# A nanobody against a DUF2835 domain

An arginine stands out from a β-strand of the target, a DUF2835 domain-containing protein from a Gammaproteobacteria bacterium, with hydrophobic neighbors on both sides. The binder approaching it is a nanobody. Every complex described here is a computed model, and every outcome is a prediction drawn from such models, with nothing measured.

Target sequence: MTRIRFSLSLPAETYRRYYQGQVNMVQVKSLDGQRLRFPASILRPYLSHTGVSGLFELEFDENQRFVSLKRLASA

Starting nanobody: QVQLQESGGGLVQPGGSLRLSCAASGFSLRLTEMRWYRQAPGEEREFVAFINWDGGSTNYADSVKGRFTISRDNGKNTLYLQMNSLKPEDTAVYFCVAERMIGGPSWGQGTQVTVSS

Folding the sequences together gives this model.
């Protein structure tokens, strides 16, 4: 299991553009400097009226297969 | 080990068809964007086809539109390129590329396609 953390702060207006299908992928750097790229849709459970923000953790198995996305702390 | 392995290349006559496969190992193609590129001798690599993470959006170079079809099977962890109505101009080494969730793009080693009478 590999766990990689990233911080994210997307205002509601920015995430609405993803939600409306204008941009499908999120690209961020992890806290340890790795490039992460994933569909915006996996953030949907964390959407609020102010957007999507917090500290997140991606979990992968030993074969780099995606396991989960969890929010560890709210912003 | 992260690997992409292309197969299905070969020699074919003009007007023929080939189906290329690209099998991924060491990572899952689920949630990734995938592309095919090709490179003819003495030329730069050129874009051929794109497929998004769920297969709902595709894009093609003008030179292959209507003749080539990109597809994916996430259950088999494999990307495909169906090539119909092949022309001598399609002769090239074909590469698959996966935009992995971590660490950036991964490239296959390529498979040769030769279209000649």

Residues are numbered sequentially along each chain, without an antibody numbering scheme. The arginine is target R37, and its strand also carries R35, L36 and F38. All replacements are in the nanobody. Each candidate is made from and compared with the reference, the best design up to that point.

## CDR3 and the arginine strand

The first candidate carries E99D in CDR3, where the glutamate forms a salt bridge with target R35. It ranks better and becomes the reference. The aspartate pairs with both R35 and R37 of the target, so the shorter side chain probably places the same charge where the arginines can share it.

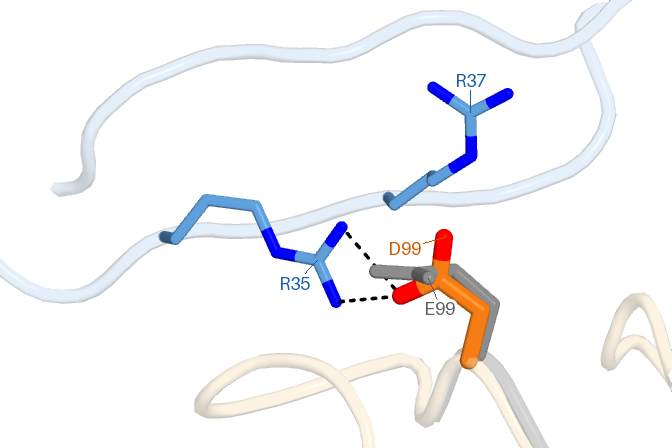
E99D beside target R35 and R37, with the old side chain gray, the new one orange and target residues blue. Each close-up shows one of several predicted models, with close polar atoms joined by dashes; the text goes by what most predictions agree on, which may be fewer bonds.

M101S replaces a methionine that lies against target F38, F60 and F66 while its backbone hydrogen-bonds to that of R37. The candidate scores far below the reference, and M101 stays. Serine keeps the backbone pairing and adds a hydrogen bond to the target's R37 backbone, but of the aromatic rings it reaches only F60. The extra polar bond seems a poor exchange for hydrophobic contact.

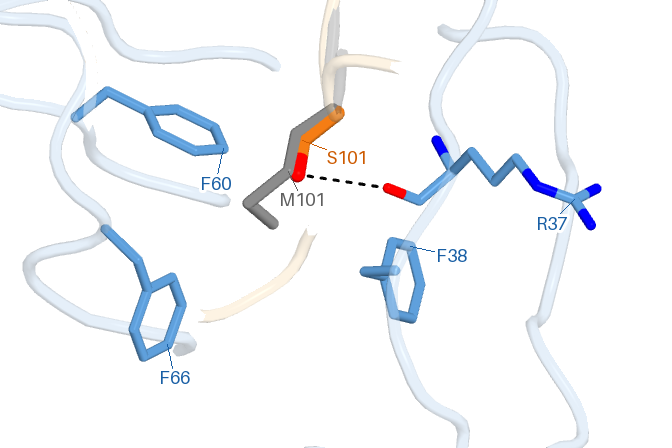
M101S with target R37, F38, F60 and F66.

The next candidate combines R30I, L31Q, I102Q and G103L. On the target, the old arginine sits near the like charge of R65, the leucine touches P39 and F66, the isoleucine touches I4 and F60, and the glycine pairs backbones with R35. It ranks far worse and is dropped. No reliable pose emerges, so any explanation is tentative: the glutamines bring polar groups to hydrophobic surfaces, and leucine may crowd the backbone pairing.

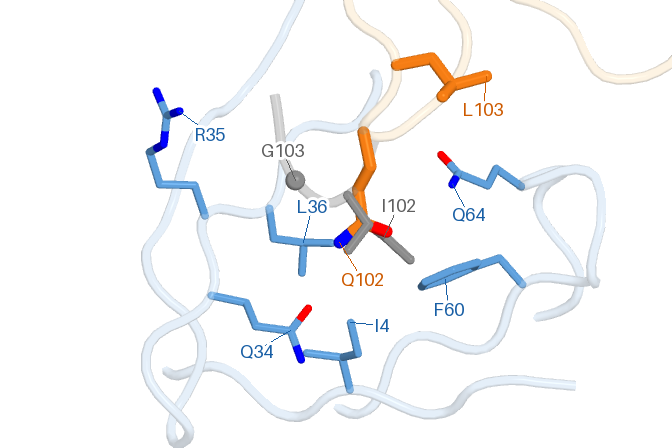
I102Q and G103L near target I4, R35, L36 and F60.

## CDR1, CDR2 and the aromatic patch

R30S removes the charge near target R65. With it come E33D, at a glutamate that touches target M25 and pairs with R37, and M101F, at the methionine among the target's phenylalanines. The combination is far inferior by the score and is not kept. S30 only grazes R65, D33 keeps its salt bridge but loses M25, and D99 leans on R37. F101 retains the backbone bond, F38 and F60, but trades F66 for target L58. A rigid ring may fit less well than methionine, though the loss at M25 could also matter.

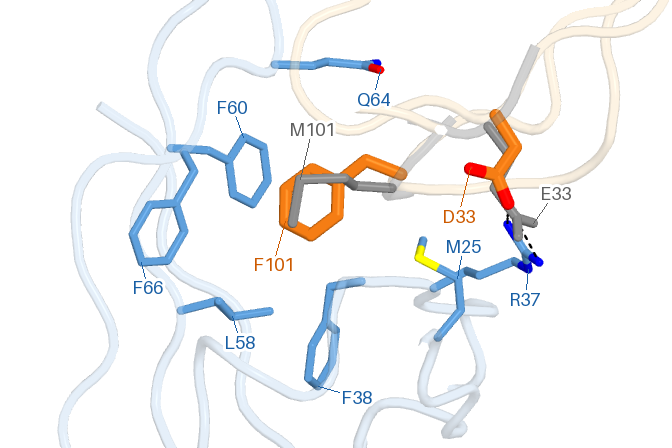
M101F and E33D with target M25, R37, F38, L58, F60 and F66.

F27H, W53V and G104Y alter residues that respectively touch target Q64, cover M25 and P39, and skim R35. This candidate also falls far below the reference, which stands. The model cannot place it with confidence. Losing the broad tryptophan ring is a plausible cause, but the three effects cannot be separated.

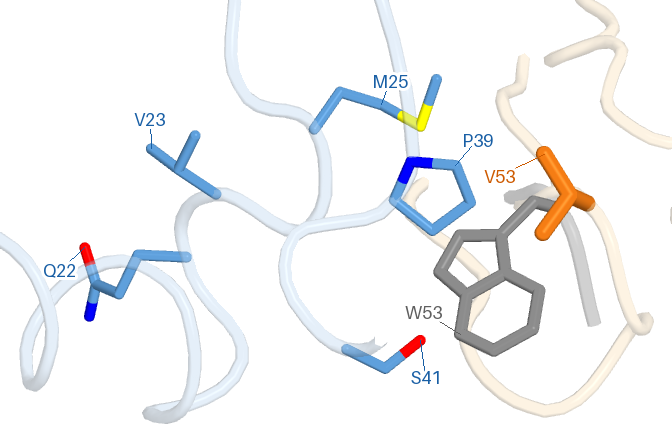
W53V near target Q22, V23, M25 and P39.

Three replacements then fall within CDR1: R30S at the arginine near target R65, L31F at the leucine against P39 and F66, and T32I at a position with no consistent target contact. The candidate scores above the reference and takes its place. F31 extends the hydrophobic contact to target I42, S30 merely brushes R65, and I32 still has no regular partner. Wider coverage and relief of charge repulsion may both contribute.

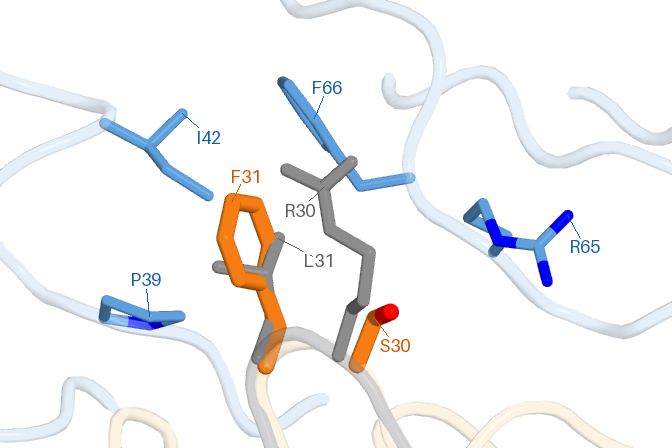
L31F and R30S with target P39, I42, R65 and F66.

F31M exchanges the ring that meets target P39, I42 and F66 for a flexible chain. The ranking is essentially unchanged, and F31 is retained. Methionine holds P39 and F66 but loses I42, which suggests that the I42 contact is dispensable and that a ring is not required here.

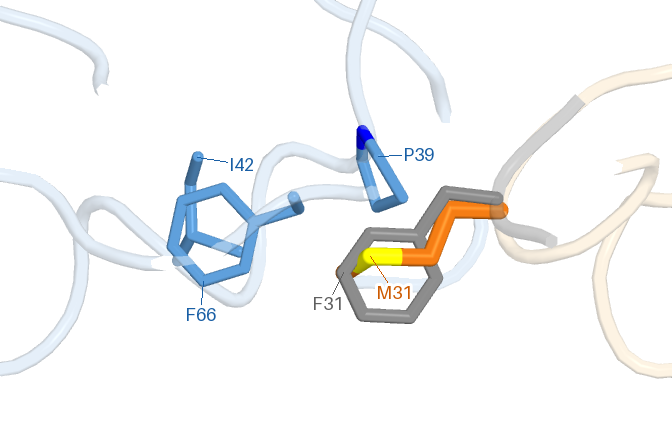
F31M with target P39, I42 and F66.

Another candidate joins F31Y, on that same patch, with G26V, N52W and P105V. The glycine lightly touches target E62 and N63, the asparagine rests on V23, and the proline skims R35. It ranks worse, leaving the reference in place. Y31 preserves the ring's contacts, W52 adds target M25, V26 brushes N63 and Q64, and V105 has no steady partner. Elsewhere, binder R100 loses a hydrogen bond to target Q64, and binder G103 loses its backbone pairing with R35. A shift of CDR3 may outweigh the added contact.

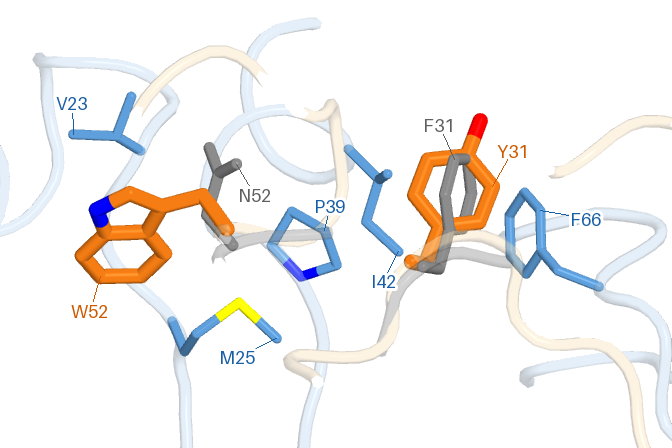
F31Y and N52W with target V23, M25, P39, I42 and F66.

## The rim and the salt bridges

G26A and S30K change residues that only graze the target, at E62 and N63 and at R65 respectively. They are tested with G103A, at the glycine paired with target R35. The candidate scores far below the reference and is discarded. Its binding position is uncertain. Lysine restores a positive charge near R65, and either alanine could restrict a backbone shape that glycine allows.

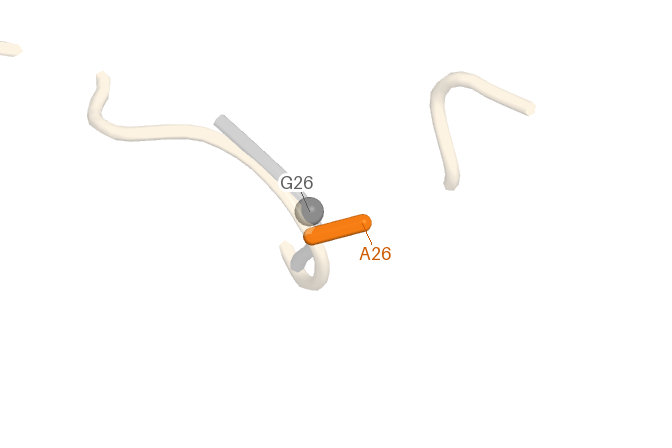
G26A in the candidate overlaid on the reference pose, with no target residue near enough to be drawn.

E33D, N52S, D99E and R100G come next. On the target, E33 engages M25 and R37, N52 touches V23, D99 bridges R35 and R37, and R100 hydrogen-bonds to Q64 and, through a backbone bond, to R35. The result is far inferior by the score, and none of the four is carried forward. There is no dependable pose to inspect. D99E undoes an earlier gain, and glycine at 100 may loosen CDR3.

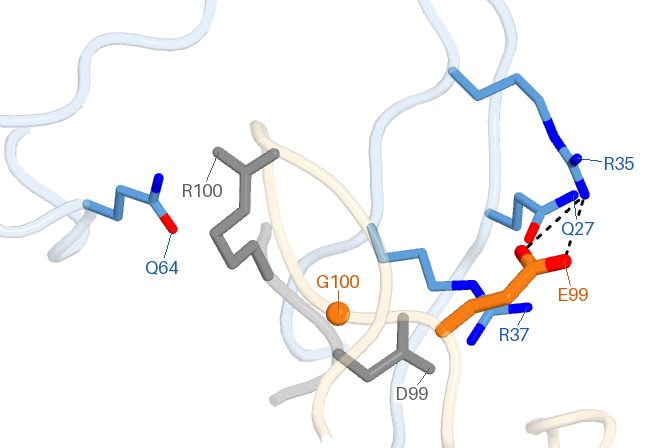
D99E and R100G with target Q27, R35, R37 and Q64.

S30E and G104E put acids at positions that brush target R65 and R35. In the same candidate, D99Y replaces the aspartate between the target's arginines, and I102M replaces the isoleucine against I4 and F60. It ranks far worse and is set aside. E30 and E104 do form salt bridges with R65 and R35, but Y99 simply rests against R37, and M102 contacts Q34, L36 and F60 without I4. Binder F27 loses target Q64, and binder R100 loses its hydrogen bonds. Salt bridges at the rim apparently cannot offset these central losses.

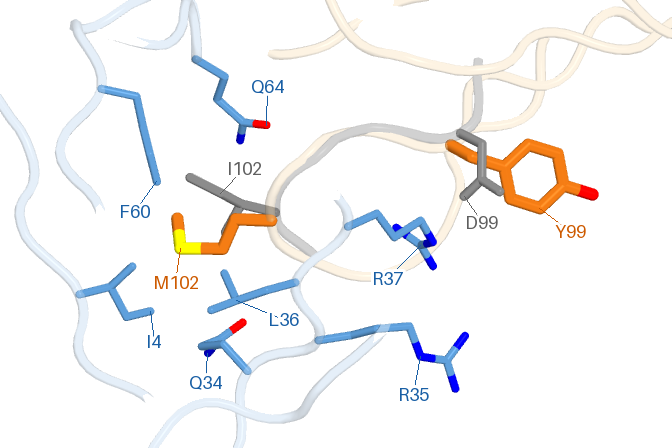
I102M and D99Y with target I4, Q34, R35, L36, R37 and F60.

G56S changes a CDR2 glycine that has no regular contact with the target. The candidate scores level with the reference, so the glycine stays. Serine just reaches target V23, probably too lightly to matter.

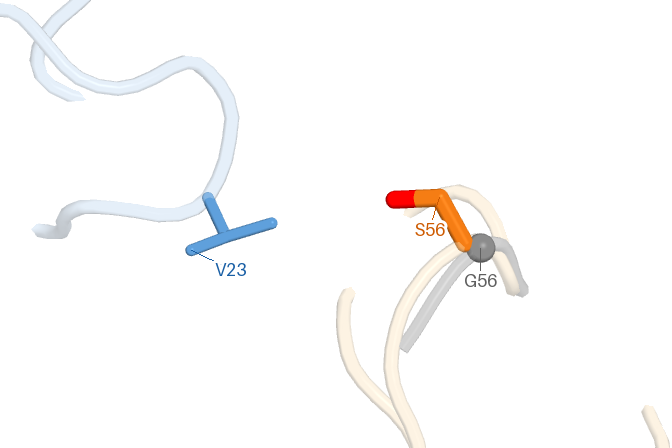
G56S beside target V23.

## The hydrophobic contacts along the site

F27L, F31Y, N52S and P105F are tried together. Their predecessors respectively touch target Q64, cover P39, I42 and F66, rest on V23, and skim R35. The candidate is superior by the score and becomes the reference. L27, Y31 and S52 keep the same partners, while F105 makes no consistent contact. Binder W53 gains target Q22, and binder I102 gains Q34 and L36, although R100 loses its hydrogen bonds. The loops may settle more closely, but no single replacement can be credited. F31Y and N52S each appeared in a lower-ranked candidate, which shows how little a combined result says about one member.

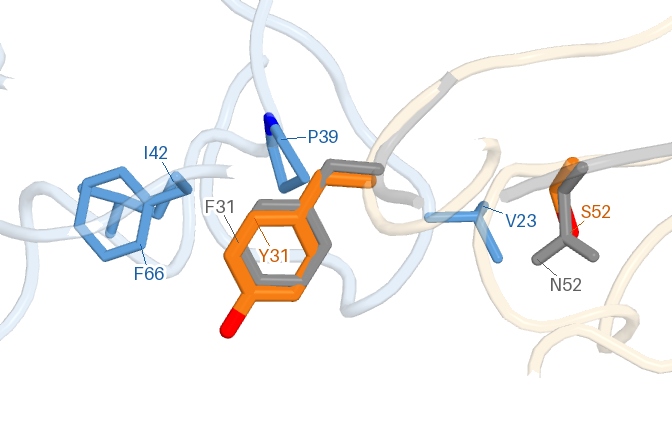
F31Y and N52S with target V23, P39, I42 and F66.

L27Y, D99N and G104T act on the leucine against target Q64, the aspartate bridging R35 and R37, and the glycine skimming R35. The candidate scores far below the reference and goes no further. Y27 still meets Q64, T104 has no steady partner, and binder G103 gains a backbone hydrogen bond to R35. N99 has nearly the shape of aspartate, yet offers only a hydrogen bond to R35 in place of the salt bridges. The missing charge is the likeliest cause.

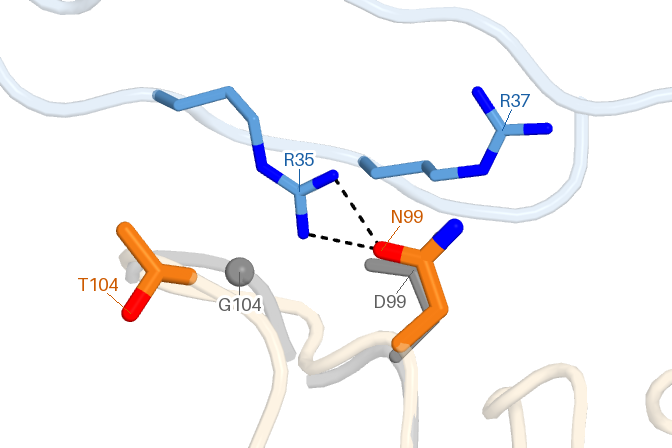
D99N and G104T with target R35 and R37.

M101L, I102T and G104D rework CDR3, where the methionine meets target F38, F60 and F66, the isoleucine meets I4, Q34, L36 and F60, and the glycine lies near R35. The two designs rank about equally, and the reference is kept. L101 retains the backbone bond to target R37 and touches L58 and F60. T102 keeps F60 and hydrogen-bonds to the R35 backbone. Both make backbone hydrogen bonds to target Q64, while D104 finds no lasting partner. Binder R100 re-engages R35 and Q64, and G103 exchanges its backbone pairing for a different hydrogen bond to R35. New polar contacts may balance the lost hydrophobic ones.

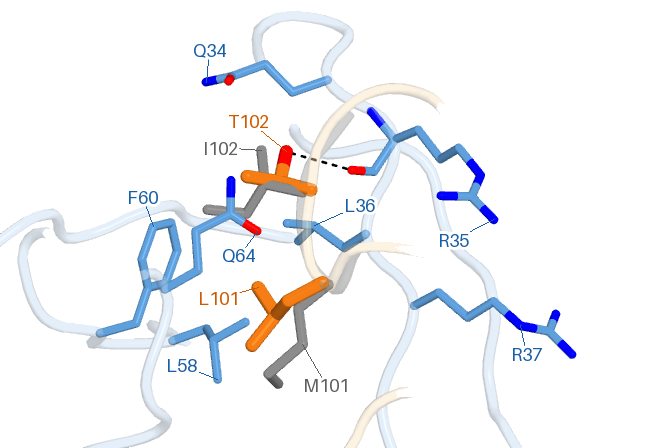
M101L and I102T with target R35, L36, R37, L58, F60 and Q64.

L27I, Y31D and G103L replace the leucine at target Q64, the ring over P39, I42 and F66, and the glycine paired with R35. This set ranks far worse and is not adopted. The model finds no convincing placement. A charge on the hydrophobic patch is probably costly, and leucine may again obstruct the strand pairing.

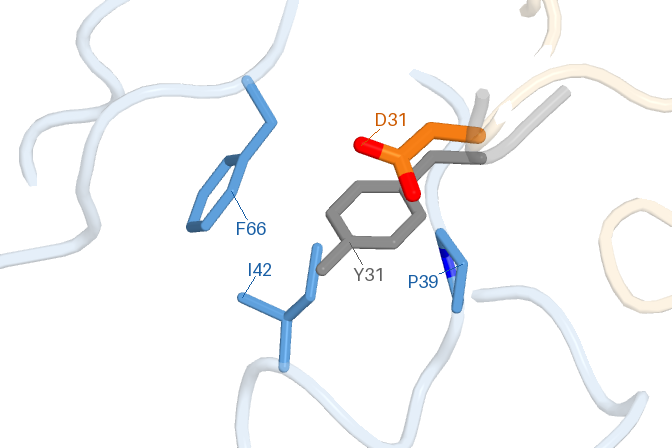
Y31D in the candidate overlaid on the reference pose, with target P39, I42 and F66.

E33Y, S52Y, W53T and I102T make up another candidate. On the target, E33 engages M25 and R37, S52 touches V23, and I102 lies against I4, Q34, L36 and F60. W53 covers Q22, V23, M25 and P39 and hydrogen-bonds to the Q22 backbone. The candidate is far inferior by the score, and the reference holds. Its pose is unresolved. Since I102T was tolerated in another combination, suspicion falls more on the lost salt bridge, the lost tryptophan or the bulk at 52.

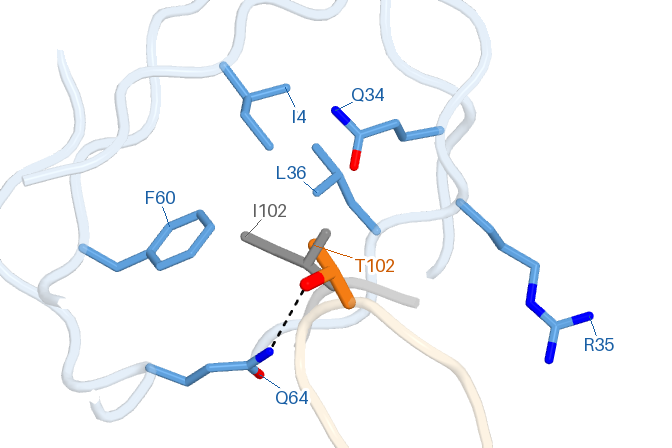
I102T near target I4, Q34, R35, L36 and F60.

## The whole interface

The best design carries F27L, R30S, L31Y, T32I, N52S, E99D and P105F. It ranks far better than the starting nanobody, and its interface is predicted with confidence.

Final sequence: QVQLQESGGGLVQPGGSLRLSCAASGLSLSYIEMRWYRQAPGEEREFVAFISWDGGSTNYADSVKGRFTISRDNGKNTLYLQMNSLKPEDTAVYFCVADRMIGGFSWGQGTQVTVSS

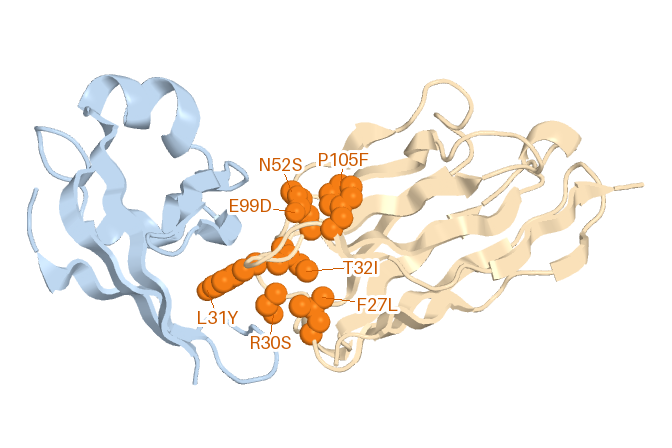
The final complex, with the target pale blue, the nanobody pale orange and side chains that differ from the start as orange spheres.

The predictions favor a CDR3 that pairs with the target's strand, joining the backbones of binder M101 and G103 to target R37 and R35. They prefer aspartate at binder 99, where it serves both arginines, with binder E33 also meeting R37. Binder 101 needs a hydrophobic chain for the surface around target F60: methionine suits it, leucine is tolerated in combination, and serine is strongly disfavored. Isoleucine at 102 extends that cover to target I4 and L36.

Beside the strand, the models favor a sizable, uncharged residue at binder 31, such as tyrosine, phenylalanine or methionine, against target P39 and F66. The best design also keeps binder W53 over target M25 and P39, with a small residue at 52.

They argue against removing the charge at binder 99, shortening or replacing E33, shrinking W53, enlarging G103, putting a charge at 31, or placing a positive residue at 30 near target R65. These warnings rest on combined replacements, so each is less certain than the isolated results for E99D and M101S.